Designing a nanobody against oxaloacetate tautomerase

A surface that mixes charged and oily side chains poses a chemical problem: a binder must cover nonpolar patches without stranding charges away from water. This site on oxaloacetate tautomerase from Sedentaria is such a surface. All structures and binding outcomes here are computed, and none has been measured.

Target: MAANLRDFHKFGRKIVGVGFNYKSLMKEMGVKASSVPRIYLKAPSSYVTQEGKVKIPNWSPQSIWYEVELGVIIGENLKKASPERALEGIGGYCTALDFTCKDTLLAAREQGLSWAMSKSFDTACAVGDFIPKENFPDPTDVNLWLTLNGISKQKGHSSDMTWSAPQLVSIISQYLTLEPGDLILSGTPSGMGIISPGDEIRAGIEGVDEVRFQVE

Starting nanobody: QVQLVETGGGLVQAGGSLRLSCAASGNKIRVLPMGWYRQAPGKQRELVAAISRDLEPSYADSVQGRFTISRDNAKNAVYLQMNSLTPEDTAVYFCNAIIVDEDDPEFPQEYWGQGTQVTVSS

Predicted complex (target, then binder):
Amino acid sequence: MAANLRDFHKFGRKIVGVGFNYKSLMKEMGVKASSVPRIYLKAPSSYVTQEGKVKIPNWSPQSIWYEVELGVIIGENLKKASPERALEGIGGYCTALDFTCKDTLLAAREQGLSWAMSKSFDTACAVGDFIPKENFPDPTDVNLWLTLNGISKQKGHSSDMTWSAPQLVSIISQYLTLEPGDLILSGTPSGMGIISPGDEIRAGIEGVDEVRFQVE
Amino acid sequence: QVQLVETGGGLVQAGGSLRLSCAASGNKIRVLPMGWYRQAPGKQRELVAAISRDLEPSYADSVQGRFTISRDNAKNAVYLQMNSLTPEDTAVYFCNAIIVDEDDPEFPQEYWGQGTQVTVSS
């Protein structure tokens, strides 16, 4: 059960995301560096796999944004782990899409409220297949890409991250225990934007994996 | 208040050219990607071309080689040079941009122009 990480999206207990982890994105937007990662949660009920479709919620039809991310799937219990222990405890990786409702995010920030609705609506976390770490290249040396209706929107290289996968896992494990099947979304490169009904999203890790989702 | 204003639409004969322009205006804004969408009668709006702040362009297959997108970051302006136009290019063309307030850069928003009509006659 916990040892079969191919089913991480069925049994994983948490999805932890990181905001502004790409240096070029921060420079483009004028966002200042932070000494700590910007952490948020997505509910596991937001998972969708390629057998399903990304569904734009009826309460926010024009404000759903795509973000391609390197997904880090936890393979062992990790609590207060060093970066070295964190690397050892990673089970593998996936291509992930982190969908966000920007309207409710802005409203929540203005009112000091939770980001839960903005990040956790149904199908807000689209994932590809689990790739065991032994079958994955160096996660600090991969290229992420995303096209919307055949047009390139995102490209980024994982060496541009402020916090690498083992660093993020180590830091997050100081605050909460990570468990087999948990997913860490390691950030998105430049080029995020809005999806609409009828869109086709393709995304992947160059030379490794590709996912395809239809939007309704 | 942020506004996108398109100019350059009009009527042109097949094989002709048009140049669309769009400028973003507003106080203390930083304009990220800019682009052009189009919507023909009875069809859904489609992305035509986009260009990043770093001047990396992308094009729809249907316009590749005929249209050229460019931008001027100092003027917050984007341009679409449309060559070898055909009647299938007839549509309302909308300027689009992702823009942040420089005093609050973590919360980008999407903006649209009012649209400009391009009509290509046979």
């Amino acid at each position: 059960m916990a040892a079969n990480l191919r089913d991480f999206h069925k049994f994983g207990r948490k999805i932890v995301g990181v905001g502004f982890n790409y240096k070029s994105l921060m420079k483009e937007m004028g966002v200042k560096a932070s000494s700590v990662p910007r952490i948020y949660l997505k509910a596991p009920s937001s998972y969708v796999t390629q057998e399903g479709k990304v569904k734009i919620p009826n309460w926010s039809p024009q404000s759903i944004w795509y973000e391609v991310e390197l997904g880090v799937i936890i393979g062992e219990n990790l609590k207060k782990a060093s970066p070295e222990r964190a690397l050892e405890g990673i089970g593998g990786y996936c291509t992930a899409l982190d969908f966000t409702c920007k309207d409710t995010l802005l409203a929540a920030r203005e009112q000091g409220l939770s980001w839960a609705m903005s990040k956790s609506f149904d199908t807000a976390c689209a994932v590809g297949d689990f790739i065991p770490k032994e079958n994955f290249p160096d996660p600090t040396d991969v290229n992420l890409w995303l096209t919307l209706n055949g047009i390139s929107k995102q490209k980024g290289h994982s060496s541009d991250m402020t916090w690498s996968a083992p660093q993020l896992v180590s830091i997050i494990s100081q605050y909460l225990t990570l468990e087999p099947g948990d997913l860490i979304l390691s950030g998105t490169p430049s080029g995020m934007g809005i999806i609409s009904p009828g869109d086709e999203i393709r995304a992947g890790i160059e030379g490794v994996d590709e996912v395809r989702f239809q939007v309704e | 208040q942020v506004q996108l204003v398109e100019t350059g639409g009009g009527l042109v004969q097949a094989g002709g050219s048009l140049r669309l322009s769009c400028a973003a205006s507003g106080n203390k804004i930083r304009v990220l990607p800019m682009g052009w969408y189009r919507q023909a009668p009875g069809k859904q709006r489609e992305l035509v071309a986009a260009i990043s702040r770093d001047l990396e362009p992308s094009y729809a297959d249907s316009v590749q080689g005929r249209f050229t997108i460019s931008r001027d970051n100092a003027k917050n302006a984007v341009y679409l040079q449309m060559n070898s136009l055909t009647p299938e290019d007839t549509a309302v063309y909308f300027c689009n941009a992702i823009i942040v307030d420089e005093d609050d850069p973590e919360f980008p928003q999407e903006y649209w122009g009012q649209g400009t009509q391009v009509t290509v006659s046979s």

Numbering runs sequentially along each chain, without an antibody scheme. Each variant is built on and compared with the baseline, the best design so far.

1. Q: Should I expect Pro33Asp with Gln109Met to boost binding? A: Yes, a boost is predicted. In the binder's CDR3 loop, Gln109 only grazes target Trp65 and Leu106, whereas Met109 rests against target Lys102, whose long hydrocarbon stem may suit methionine. In CDR1, Pro33 has no steady contact, and Asp33 sits near the like charge of target Glu28. Neither change can be credited alone, and both enter the baseline.

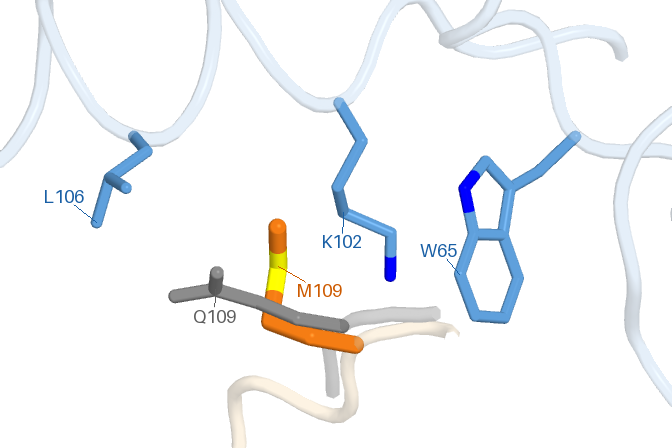
Gln109Met is shown with the old side chain gray, the new one orange, and target Trp65, Lys102 and Leu106 blue. Dashes in these pictures mark polar contacts in a single prediction; the text counts only contacts that most of the models share.

2. Q: Does Ser58Thr strengthen or weaken the complex? A: It weakens the modelled complex. Ser58 in CDR2 hydrogen-bonds to the backbone of target Ser152, while threonine only brushes that residue and neighboring Ile151. Its extra methyl group may fit poorly.

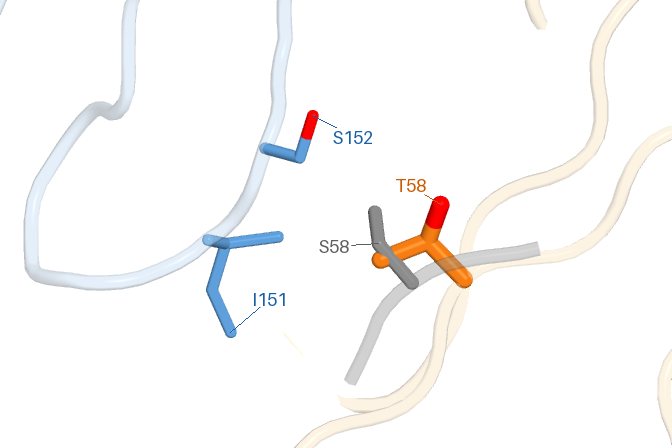
Ser58Thr is shown with target Ile151 and Ser152.

3. Q: Would Leu32Ala hurt binding? A: Yes, it is predicted to hurt. Leu32 in CDR1 lies against target Glu28. Alanine touches both Glu28 and Met29, and contacts appear elsewhere, so the contacts do not explain the decline. Leucine may simply bury more surface.

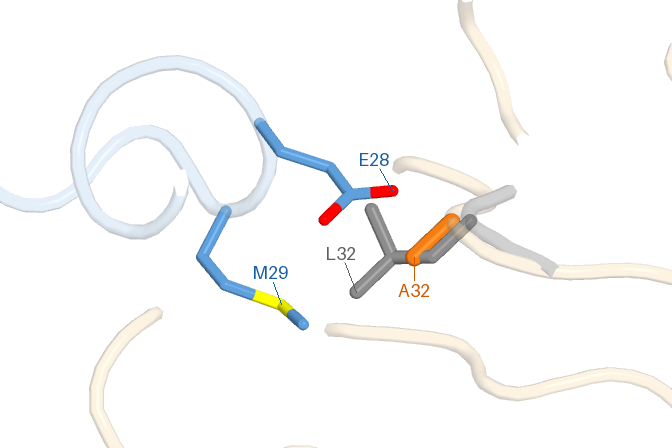
Leu32Ala is shown with target Glu28 and Met29.

4. Q: Is binding enhanced by Ile98Phe with Asp104Glu? A: No, predicted binding is greatly diminished. In CDR3, Phe98 keeps isoleucine's contact with target Trp65 and adds Gly193 and Ile194, while Glu104 preserves the salt bridge to target Arg109. The contacts reveal no cause, though either larger side chain might strain the loop.

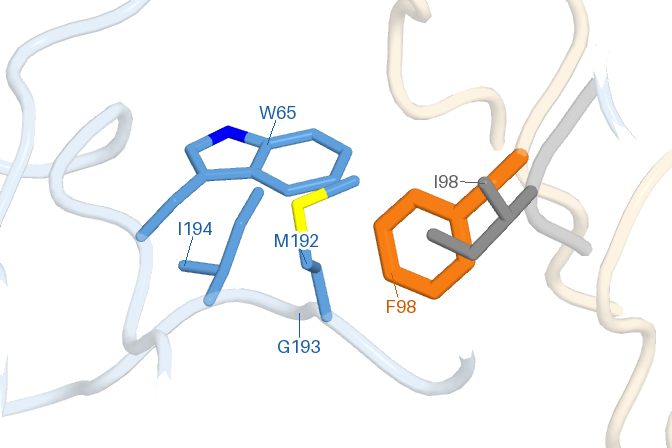
Ile98Phe is shown with target Trp65, Met192, Gly193 and Ile194.

5. Q: Is Ser58Gly worth making? A: Probably, yes, as a gain is predicted. Glycine gives up the hydrogen bond to target Ser152 and barely meets Ile151. Small size or backbone freedom may matter more here than that bond. Gly58 joins the baseline.

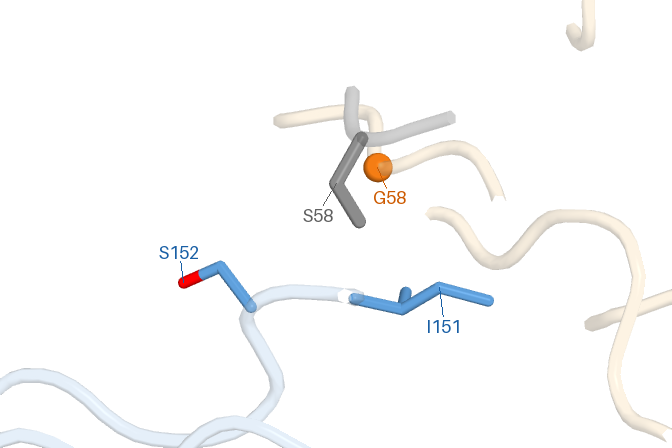
Ser58Gly is shown with target Ile151 and Ser152.

6. Q: Should I expect Leu32Met with Glu110Tyr to boost binding? A: No, expect a decline. In the baseline, binder Glu110 hydrogen-bonds to target Ser63 and Trp65. Tyrosine still lies against Trp65 and Ile194 but makes neither bond, and CDR3 loses contacts with target Lys102. Met32 adds a contact with target Met29. The lost bonds are a plausible cause, though neither change is isolated.

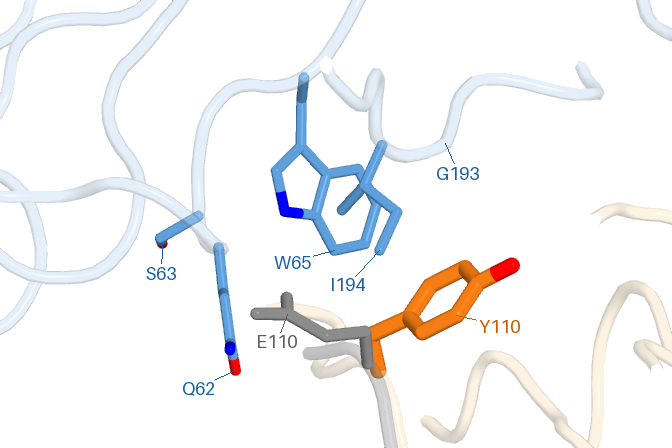
Glu110Tyr is shown with target Gln62, Ser63, Trp65, Gly193 and Ile194.

7. Q: Does Leu32Thr with Pro108Leu strengthen or weaken the complex? A: It is predicted to weaken it greatly. Thr32 still touches target Glu28. Leu108 keeps proline's contacts with target Met29 and Trp65 and adds Met192, but loses the backbone hydrogen bond to Lys102. Binder Met109 also leaves Lys102, and binder Glu110 loses its hydrogen bonds, suggesting that rigid proline helps shape CDR3.

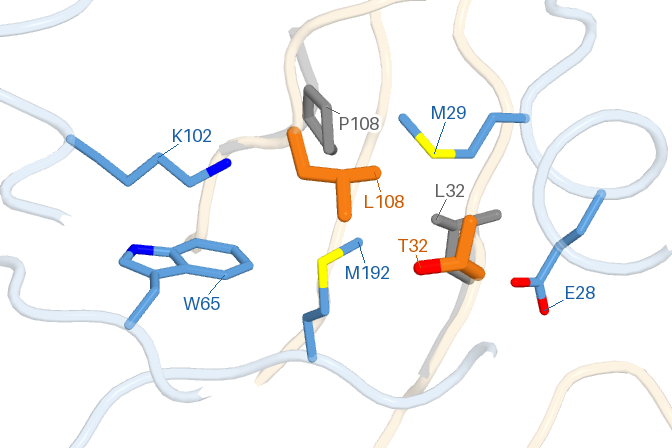
Pro108Leu and Leu32Thr are shown with target Glu28, Met29, Trp65, Lys102 and Met192.

8. Q: Would Arg30Tyr with Arg53Met hurt binding? A: Yes, computed binding falls. Arg30 rests on target Met29, which tyrosine hardly reaches, while Met53 sits more closely against target Glu28 than arginine does. Removing positive charge near that glutamate may contribute.

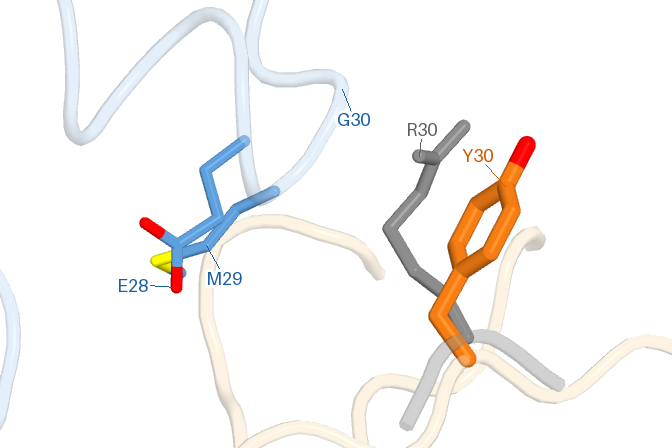
Arg30Tyr is shown with target Glu28, Met29 and Gly30.

9. Q: Is binding enhanced by Arg53Lys? A: No, predicted binding is essentially unaltered. Both side chains are positive and only skim target Glu28. Binder Arg30 and Gln44 gain contacts with target Lys27 and Pro197, respectively, without evident benefit. The baseline keeps arginine.

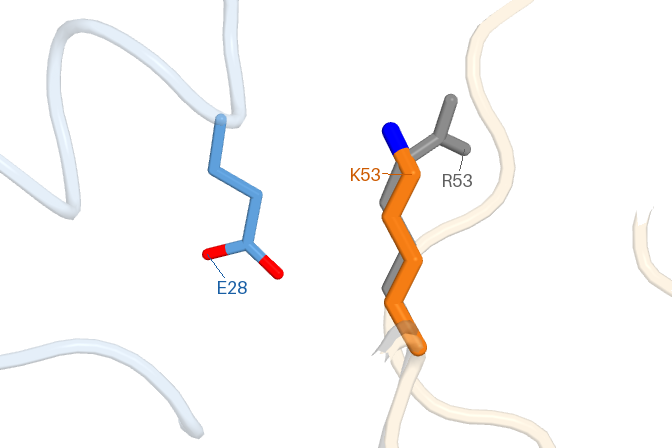
Arg53Lys is shown with target Glu28.

10. Q: Is Gly58Ile worth making? A: Probably not, as binding is predicted to fall sharply. Isoleucine presses against target Ile151, but binder Asp33 loses the salt bridge it makes to target Lys153 in the baseline, and CDR3 loses contacts with target Lys102. Bulk here may shift how the whole nanobody sits.

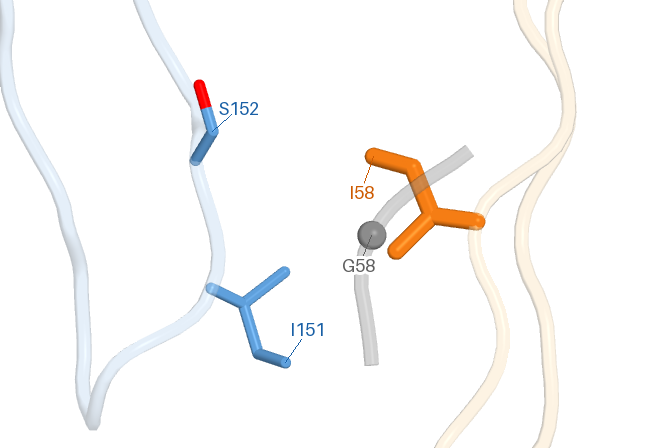
Gly58Ile is shown with target Ile151 and Ser152.

11. Q: Should I expect Arg53Lys with Tyr59Glu to boost binding? A: Yes, a boost is expected. Since Arg53Lys alone is neutral, Glu59 probably supplies the gain, alone or together with Lys53. Like tyrosine, it only grazes target Ile151, so its contacts do not explain why. Both changes enter the baseline.

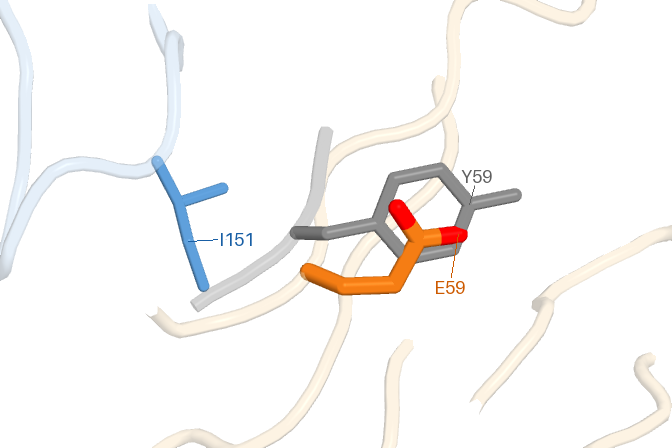
Tyr59Glu is shown with target Ile151.

12. Q: Does Glu56Asp strengthen or weaken the complex? A: It is predicted to do neither. Neither acid at this CDR2 position steadily touches the target, and the charge is unchanged. The baseline keeps Glu56.

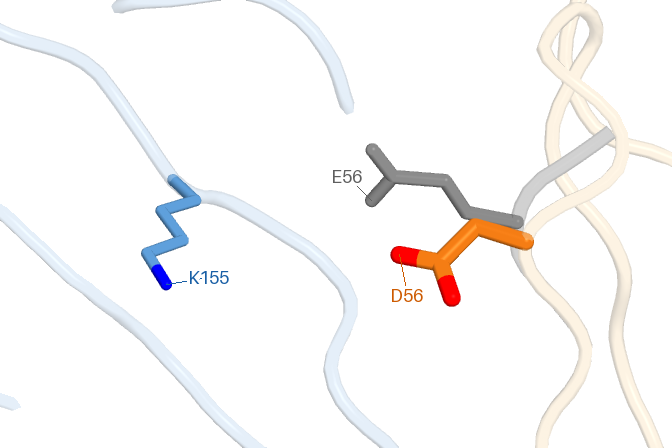
Glu56Asp is shown with target Lys155.

13. Q: Would Leu32Ala with Asp33Glu hurt binding? A: Yes, it is predicted to hurt. Glu33 keeps the salt bridge to target Lys153 and adds packing there. However, Ala32 nearly loses target Glu28, and binder Arg30 lets go of target Lys27 and Met29. Alanine is unfavorable alone in variant 3, so Glu33 need not be responsible.

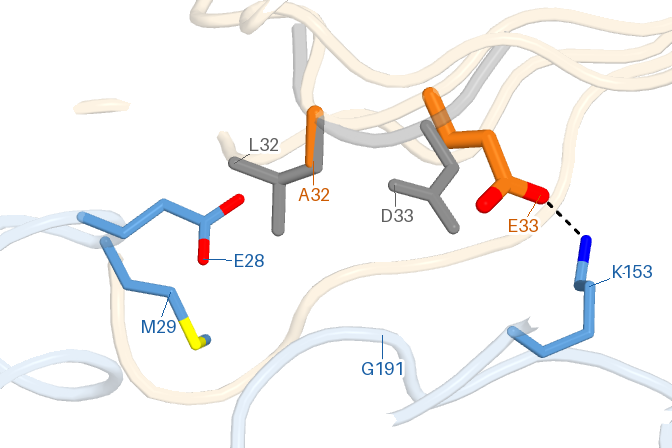
Asp33Glu and Leu32Ala are shown with target Glu28, Met29, Lys153 and Gly191.

14. Q: Is binding enhanced by Asn96Leu with Glu106Leu? A: No, modelled binding is greatly diminished. Leu96 meets target Ile194 more closely than asparagine does. Binder Leu106 retains contact with target Phe20 and Val31 but cannot replace glutamate's salt bridge to Arg38. Losing that charge pair is a likely cost, although the changes are not separated.

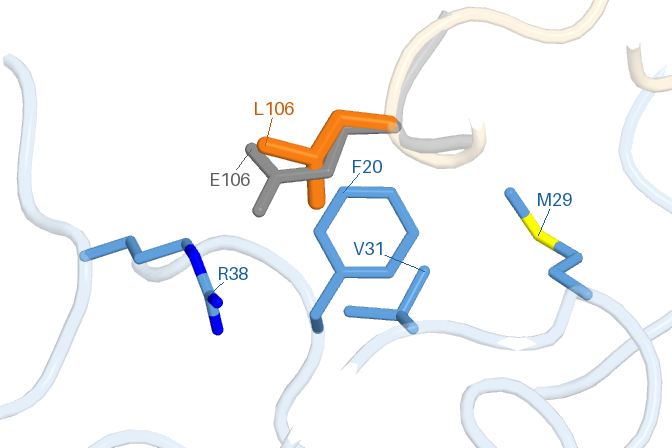
Glu106Leu is shown with target Phe20, Met29, Val31 and Arg38.

15. Q: Is Leu32Val worth making? A: Probably not, as binding is predicted to fall. Valine still touches target Glu28, but binder Arg30 loses target Lys27 and Met29, and binder Asp54 approaches Glu28's like charge. The shorter side chain may reseat the nearby loops.

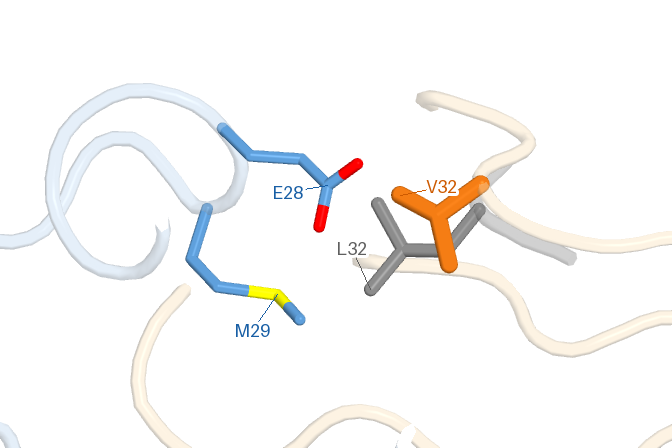
Leu32Val is shown with target Glu28 and Met29.

16. Q: Should I expect Asp33Thr with Glu59Tyr to boost binding? A: No, expect a decline. Neutral Thr33 cannot keep the salt bridge to target Lys153. Tyr59 brushes target Ile151 much as glutamate does, but reverses an apparently helpful change. Either could contribute.

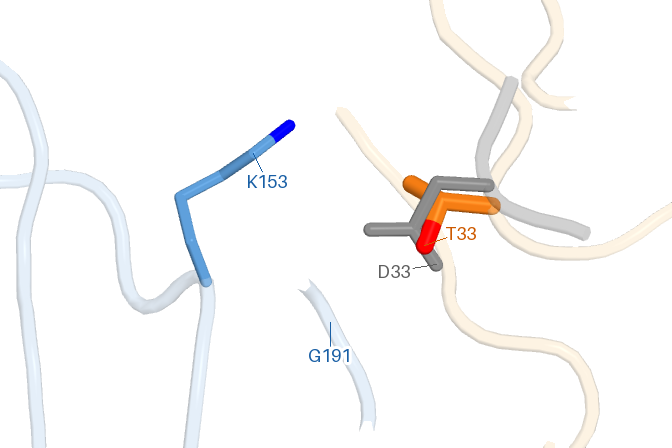
Asp33Thr is shown with target Lys153 and Gly191.

17. Q: Does Gly58Glu with Phe107Val strengthen or weaken the complex? A: It greatly weakens the predicted complex. Binder Phe107 spans Leu105, Leu106 and Arg109 on a target helix, and the smaller valine misses Leu105. Glu58 adds bulk against target Ile151 and Ser152, while binder Arg30 and Pro108 lose hydrogen bonds. Both lost coverage and crowding may matter.

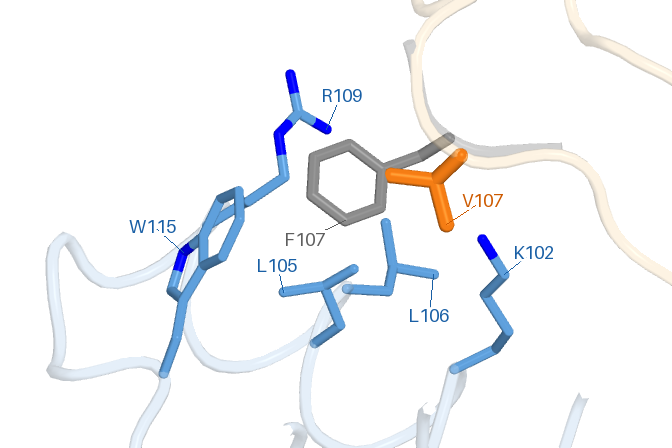
Phe107Val is shown with target Lys102, Leu105, Leu106, Arg109 and Trp115.

The best design is variant 11, which carries Pro33Asp, Arg53Lys, Ser58Gly, Tyr59Glu and Gln109Met. It is predicted to bind far better than the start, with a confidently modelled interface.

Final nanobody: QVQLVETGGGLVQAGGSLRLSCAASGNKIRVLDMGWYRQAPGKQRELVAAISKDLEPGEADSVQGRFTISRDNAKNAVYLQMNSLTPEDTAVYFCNAIIVDEDDPEFPMEYWGQGTQVTVSS

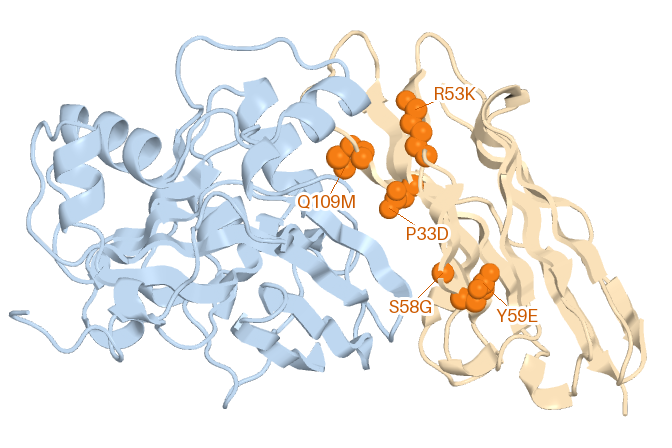
The final complex shows the target pale blue, the binder pale orange, and side chains that differ from the start as orange spheres.

The predictions favor a CDR3 that combines nonpolar packing with well-placed acids. Binder Ile98 and Pro108 cover target Trp65, while binder Phe107 and Met109 lie along the target helix bearing Leu106. The binder's Asp104 and Glu106 pair with target Arg109 and Arg38, respectively, and its Glu110 hydrogen-bonds to target Ser63 and Trp65. These positions are varied only in paired changes, so their individual importance is uncertain.

In the binder's other loops, the predictions favor Arg30 and a full-sized Leu32 against the target helix bearing Glu28, an acid at position 33 facing target Lys153, glycine at 58, and probably glutamate at 59. They argue most directly against bulk at 58 and smaller side chains at 32, and more tentatively against trading CDR3's hydrogen bonds and salt bridges for extra nonpolar contact.